Client: An arginine on one of the target's helices meets several binder residues at once. The target is a bacterial SnoaL-like domain-containing protein, and the binder is a nanobody.

Target: MTDAFPLPTRPEDIIPSLVDRFNSGDVRNQMALYAPDAVFVANDGRVITDHEEIASIIGRDIKLGLPLKTNVRHVFVGGDTAQIIVDWSIEGKGPDGKEIRLGGSACDIARRGADGFWRYIIDNNQGTAVRQPA

Starting nanobody: EVQLAESGGGLVEPGGSLRLSCAASGRDFDLYDMGWGRQAPGKQRELVATIYWDGVTKYVDSVKGRFTISRDNAKNTVYLQMNSLKPEDTAVYYCNARFGSISRPYEESWGQGTQVTVSS

Co-folded model of the target and the binder:
Amino acid sequence: MTDAFPLPTRPEDIIPSLVDRFNSGDVRNQMALYAPDAVFVANDGRVITDHEEIASIIGRDIKLGLPLKTNVRHVFVGGDTAQIIVDWSIEGKGPDGKEIRLGGSACDIARRGADGFWRYIIDNNQGTAVRQPA
Amino acid sequence: EVQLAESGGGLVEPGGSLRLSCAASGRDFDLYDMGWGRQAPGKQRELVATIYWDGVTKYVDSVKGRFTISRDNAKNTVYLQMNSLKPEDTAVYYCNARFGSISRPYEESWGQGTQVTVSS
Repeated sequence: MTDAFPLPTRPEDIIPSLVDRFNSGDVRNQMALYAPDAVFVANDGRVITDHEEIASIIGRDIKLGLPLKTNVRHVFVGGDTAQIIVDWSIEGKGPDGKEIRLGGSACDIARRGADGFWRYIIDNNQGTAVRQPA
Repeated sequence: EVQLAESGGGLVEPGGSLRLSCAASGRDFDLYDMGWGRQAPGKQRELVATIYWDGVTKYVDSVKGRFTISRDNAKNTVYLQMNSLKPEDTAVYYCNARFGSISRPYEESWGQGTQVTVSS
């Protein structure tokens, strides 16, 4: 493959690919890992289907200029569907000089397409911590 | 949190033009995705134009080519240029501000609205 970010062929390759794409600093690299029908789950449970809005959300966190780190806990595969449980963090000194400590335990869903590549379908980066506003 | 105040609405004949303005207050305007929604009587509010924090724009099909959204981050202002207006564009137009990140609570704010009426 001649691409800097080849699409994953195995479900266990999805999170390493996501990390490389996030840390590239260009959200377009991360959005390429998303299937056309992929959705993003906001912290308040809103399901975002507009990929320009998803890119806007993720792009803000990429713009912090801090590395995404992950610890993949589980990859559960059923047919062409994978559930990925992954601890993640973004930590360090932000652009305004303030310390940043972001993180969560994601519950993501990916799908193997007809082309044999795995792509994100549901990005739920807060997992079971997702709550409606008080 | 951002607060929003719209202006520029009014009565216009079909085929005419209006320019809406939205003054935003609060911190970090340049990080917000801005937009315009509209609500006609008896209808649900619909977001018709968006300009994201990085400058990308998006429109619904019914206004594409006729409406142009723009922003001036130095003035904390977003604009909607509406050309070739039709009676079906009659609605209260609301400024919209959205902020989300993978780590921060989602925020959405709407202004008070400005009436646009397209009538002979």

Consultant: That is the target's Arg60, numbering each chain sequentially rather than by an antibody scheme. All structures and binding outcomes here are computed, not measured. Swapped residues are always the binder's, and the partners they touch are the target's.

Client: What about phenylalanine 99 to tyrosine? This CDR3 ring rests against Arg60.

Consultant: Predicted binding is essentially unchanged. Tyr99 rests there too, so the hydroxyl seems to add little. The starting design stays.

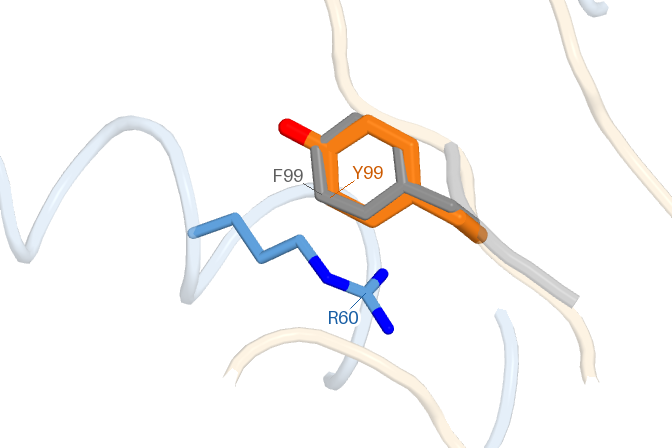
Phenylalanine 99 to tyrosine beside Arg60, with the old side chain gray, the new one orange and target residues blue. In every panel, a dashed line is a polar contact in that particular model; the description keeps to bonds found in a majority of the models.

Client: And aspartate 33 to phenylalanine, in CDR1? Asp33 hydrogen-bonds to Ser56 and forms a salt bridge with Arg60.

Consultant: The predicted effect is negative, and no reliable pose emerges. A phenyl ring can make neither bond, which probably explains it. Asp33 stays.

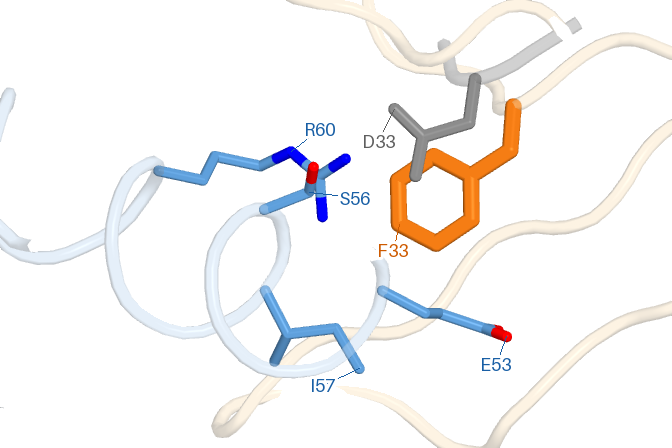
Aspartate 33 to phenylalanine, with the target's Glu53, Ser56, Ile57 and Arg60.

Client: Tyr106 lies against Arg46. How does tyrosine 106 to arginine fare?

Consultant: It is predicted to be neutral and is not kept. Arg106 forms a salt bridge with Glu53 but sits near the positive Arg46, so attraction and repulsion may cancel.

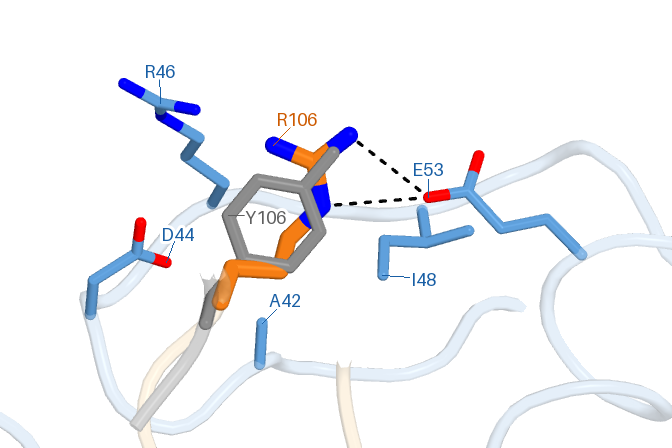
Tyrosine 106 to arginine, near the target's Arg46 and Glu53.

Client: Consider serine 101 to glycine, proline 105 to asparagine and tyrosine 106 to leucine together. Ser101 grazes Ile57, Arg60 and Asp61, Pro105 brushes Asn43, and Tyr106 leans on Arg46.

Consultant: This mutant outperforms the start in silico and becomes the best design so far. Gly101 and Asn105 make only glancing contact, and Leu106 has no steady partner. The pose shifts, with the binder's Leu31 settling on Lys63 and its Tyr52 hydrogen-bonding to Glu53. A more flexible CDR3 might allow that, but no single swap can take the credit.

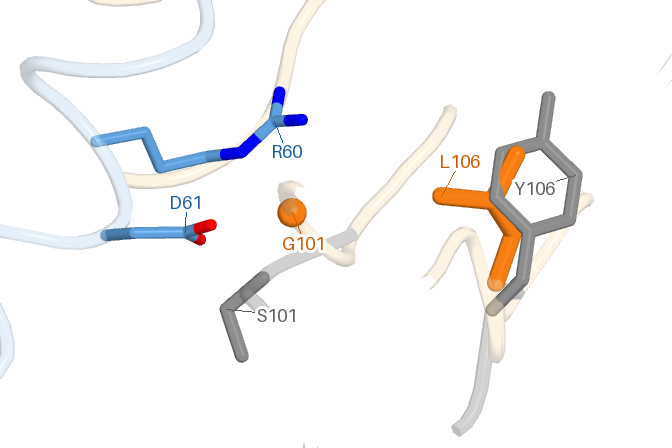
Tyrosine 106 to leucine and serine 101 to glycine near Arg60 and Asp61, with the old binder laid onto the new pose.

Client: Gly100 hydrogen-bonds to Arg60 through its backbone. What does glycine 100 to leucine do?

Consultant: It is predicted to diminish binding sharply, so it is dropped. The model finds no dependable pose. Perhaps a branched, oily side chain fits poorly among the nearby charges.

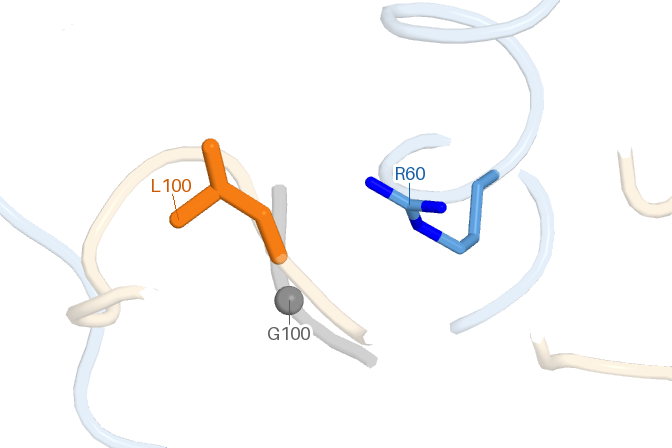
Glycine 100 to leucine beside Arg60, with the mutant laid onto the earlier pose.

Client: And glycine 100 to arginine, at that same backbone contact?

Consultant: Predicted binding is reduced, and Gly100 stays. In a shifted pose, Arg100 keeps the backbone bond, lies against Ala42, Ile48 and Ile57, and pairs with Asp44. It also brings positive charge close to Arg46, which may outweigh those gains.

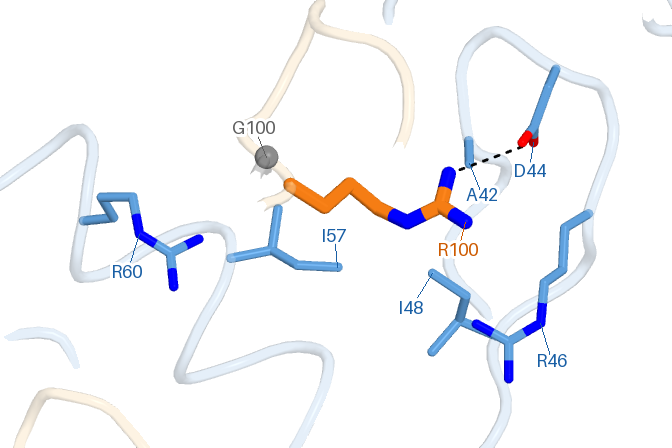
Glycine 100 to arginine near Asp44, Arg46 and Arg60, with the old binder laid onto the new pose.

Client: Take aspartate 30 to asparagine, tyrosine 52 to asparagine and phenylalanine 99 to isoleucine. Asp30 skims Lys63, and Phe99 now only brushes Leu64, Lys98 and Ile100. Tyr52, in CDR2, hydrogen-bonds to Glu53 and covers it, Ser56 and Ile57.

Consultant: The set is predicted to be strongly deleterious and is discarded. No convincing pose forms. Tyr52 has the most contact to lose, but the swaps are not separated here.

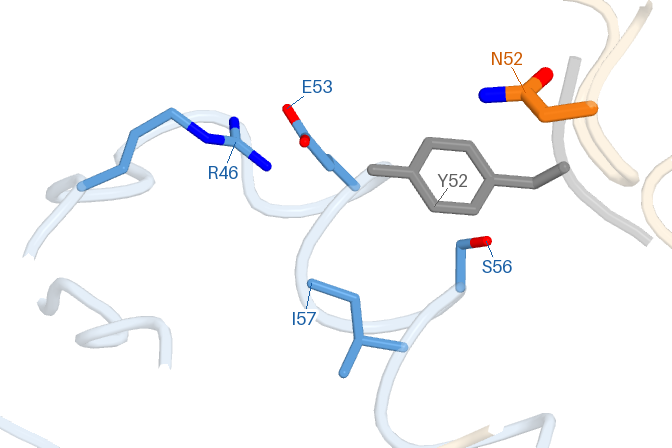
Tyrosine 52 to asparagine, with the target's Arg46, Glu53, Ser56 and Ile57.

Client: What of leucine 31 to isoleucine? Leu31 sits against Lys63.

Consultant: The predicted effect is negligible, so Leu31 remains. Ile31 also meets Lys63, suggesting that either shape can lie along the lysine's hydrocarbon stem.

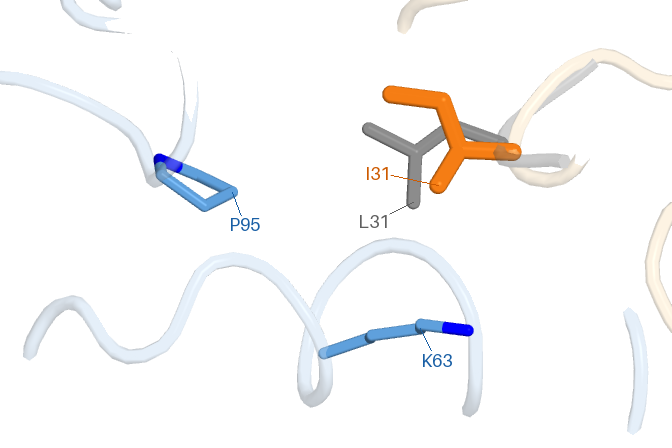
Leucine 31 to isoleucine, with the target's Lys63 and Pro95.

Client: How about tyrosine 52 to serine alone, where the tyrosine spans Glu53, Ser56 and Ile57?

Consultant: It underperforms badly in silico and is set aside, with no trustworthy pose. Serine keeps a hydroxyl but probably lacks the ring's reach and breadth across the helix.

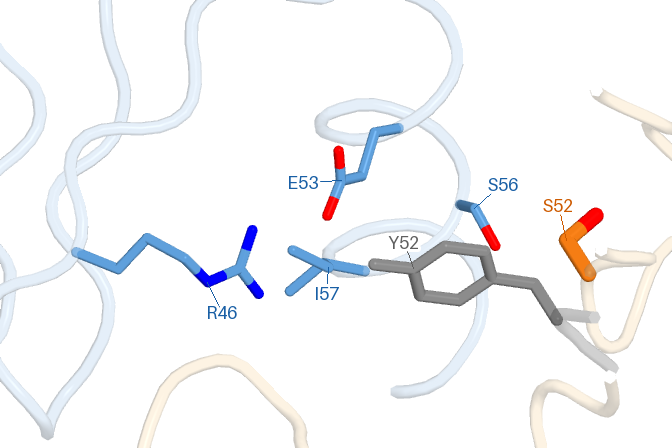
Tyrosine 52 to serine, with the target's Arg46, Glu53, Ser56 and Ile57.

Client: Nearby, Asp54 touches Ser56 and hydrogen-bonds to it. What happens with aspartate 54 to leucine?

Consultant: The swap is predicted to boost binding and joins the best design so far. Leu54 rests on Ala55 and the pose shifts. The binder's Asp33 regains its starting hydrogen bond to Ser56, Leu31 regains a backbone bond to Arg60, and Tyr52 now bonds to Asp50. Removing a negative charge near an acidic helix may help, as may the new seating.

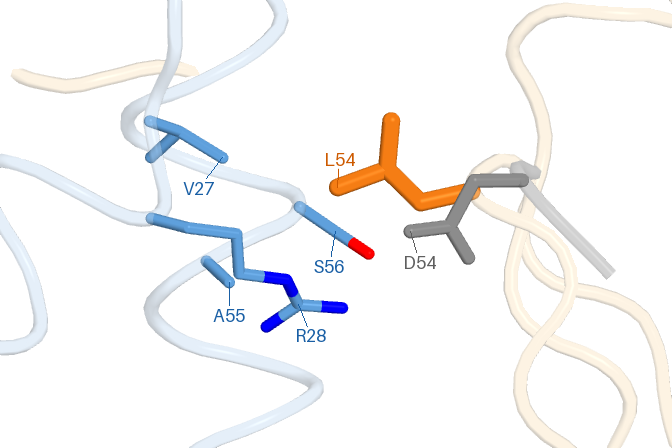
Aspartate 54 to leucine near Ala55 and Ser56, with the old binder laid onto the new pose.

Client: And glycine 100 to glutamate? The glycine still offers Arg60 its backbone bond.

Consultant: Predicted binding is improved, and Glu100 is carried forward. It keeps that bond, lies against Ile57 and forms a salt bridge with Arg46, though the negative Glu53 is close. Leu54 loses its Ala55 contact. Pairing with Arg46 plausibly explains why glutamate suits a position where leucine and arginine do not.

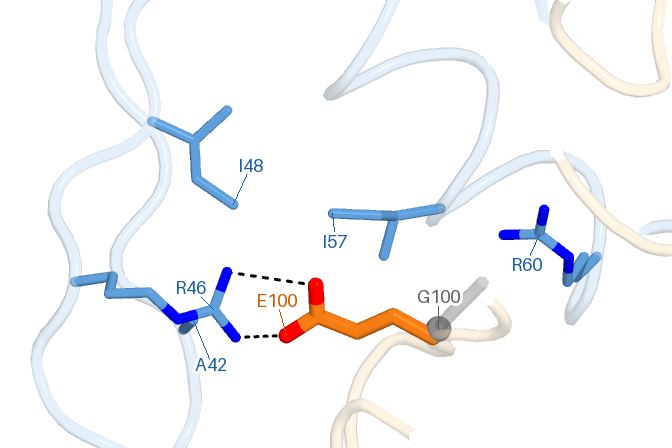
Glycine 100 to glutamate, near the target's Arg46, Ile57 and Arg60.

Client: Suppose we combine lysine 58 to asparagine, arginine 98 to glutamine and glutamate 100 to leucine. The old residues form salt bridges with Asp50, Glu53 and Arg46, respectively.

Consultant: The predicted effect is strongly negative, with no credible pose, and none is kept. Losing those charge pairs is a likely cause. Leu100 already fares poorly alone, so this says little about the other swaps.

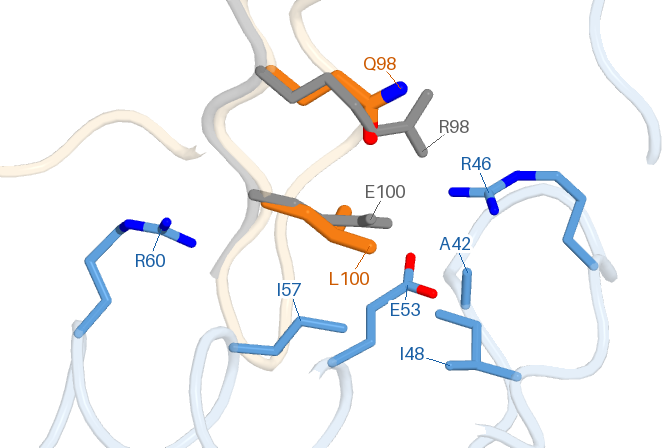
Glutamate 100 to leucine and arginine 98 to glutamine, near the target's Arg46, Glu53 and Arg60.

Client: What about tyrosine 52 to proline, phenylalanine 99 to leucine and serine 103 to glutamine? Tyr52 bonds to Asp50 and covers Glu52, Glu53 and Ser56. Phe99 is back against Arg60, and Ser103 touches Trp88.

Consultant: This mutant underperforms in silico and is dropped. Gln103 keeps Trp88 and adds a hydrogen bond to the backbone of the target's Gly103, but Pro52 hardly reaches Ser56 and Leu99 only skims Arg60. The lost aromatic contacts may outweigh the new bond.

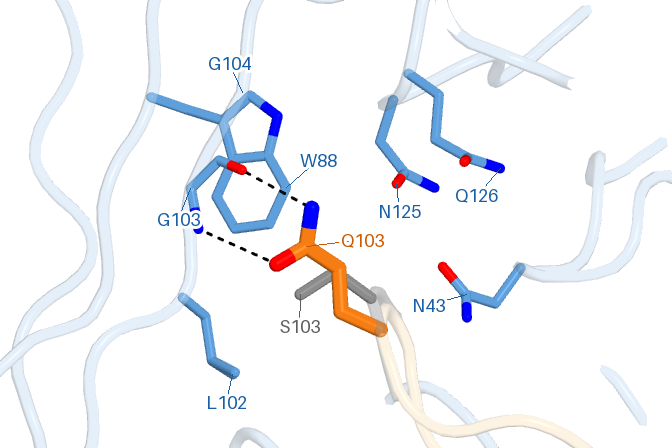
Serine 103 to glutamine, near the target's Trp88 and Gly103.

Client: And tyrosine 52 to aspartate, with that ring facing Asp50, Glu52, Glu53 and Ser56?

Consultant: Predicted binding is greatly reduced, so Tyr52 stays. Asp52 holds no lasting contact, and the binder's Asp33 loses its bond to Ser56. As with serine, the missing ring probably matters, and the acidic patch may also repel aspartate.

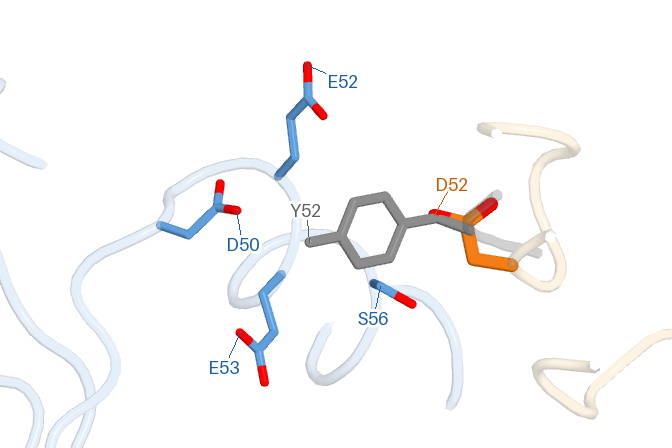
Tyrosine 52 to aspartate, with the target's Asp50, Glu52, Glu53 and Ser56.

Client: Consider valine 56 to asparagine, glycine 101 to valine and arginine 104 to tyrosine. Val56 touches Glu52, and Gly101 grazes Ile57 and Asp61. Arg104 pairs with Asp61, bonds to Arg60's backbone and lies on Leu102.

Consultant: Together they are predicted to be deleterious and are not adopted. Asn56 hydrogen-bonds to Glu52 and Val101 meets Arg60, but Tyr104 retains only Leu102. Losing the arginine's polar bonds may be the cost, though that swap is not isolated.

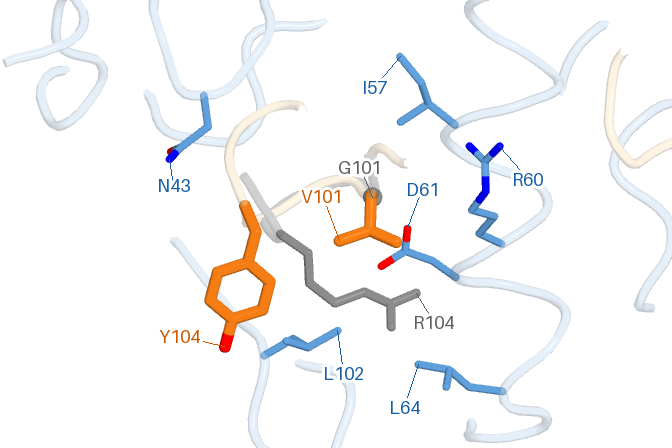
Arginine 104 to tyrosine and glycine 101 to valine, near the target's Arg60, Asp61 and Leu102.

Client: How do leucine 31 to aspartate, phenylalanine 99 to aspartate and arginine 104 to tryptophan fare? Leu31 touches Lys63 and bonds to Arg60 through its backbone, Phe99 leans on Arg60, and Arg104 holds Arg60, Asp61 and Leu102.

Consultant: They are predicted to diminish binding greatly and are discarded. Asp31 pairs with Lys63, Asp99 pairs with Arg60, and Trp104 rests on Arg60 with no bridge to Asp61. The new salt bridges may not repay the lost packing and Asp61 pairing, but the blame cannot be assigned.

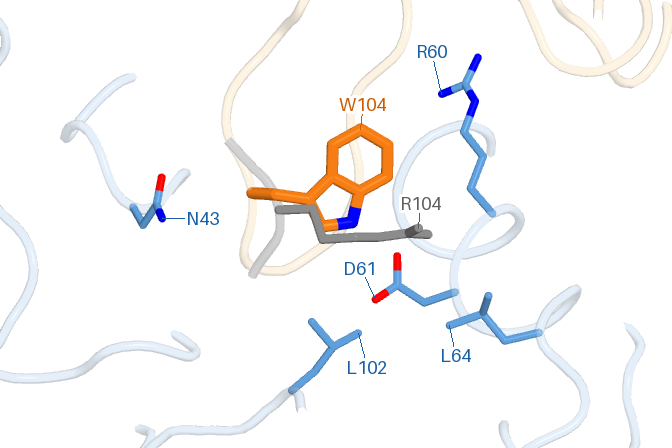
Arginine 104 to tryptophan, near the target's Arg60, Asp61 and Leu102.

Client: Which design comes out best overall?

Consultant: The one carrying Leu54, Glu100, Gly101, Asn105 and Leu106. Its predicted binding is greatly improved over the start, and its modelled interface is confident.

Final nanobody: EVQLAESGGGLVEPGGSLRLSCAASGRDFDLYDMGWGRQAPGKQRELVATIYWLGVTKYVDSVKGRFTISRDNAKNTVYLQMNSLKPEDTAVYYCNARFEGISRNLEESWGQGTQVTVSS

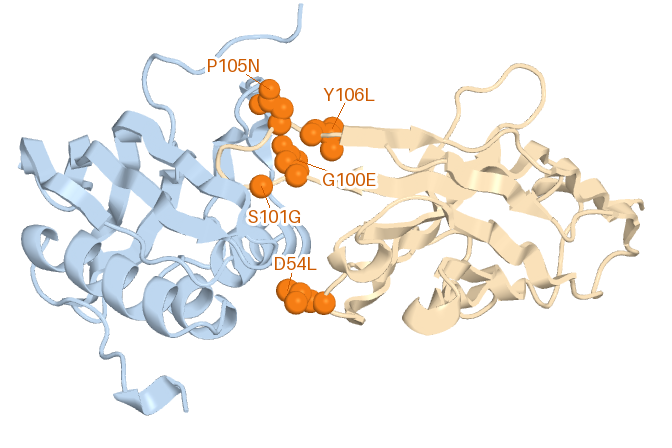
The whole final complex, with the target pale blue, the binder pale orange and side chains that differ from the start as orange spheres.

Client: So what does this target want from a binder?

Consultant: The predictions favor surrounding the target's Arg60 with an acid at binder position 33, a ring at 99 and backbone bonds from 31 and 100. They favor tyrosine at 52 across the acidic patch, glutamate at 100 facing Arg46, leucine over aspartate at 54, and leucine or isoleucine at 31.

The binder's Lys58, Arg98 and Arg104 pair with Asp50, Glu53 and Asp61 and look worth keeping, though they change only in combinations. Its Trp53 against the helix and Ile102 against Ile58 and Trp88 also carry the modelled interface, but are never varied.

The predictions disfavor small or acidic residues at 52, phenylalanine at 33, and leucine or arginine at 100. They also suggest that a new salt bridge is not enough when it comes with lost packing or a nearby like charge.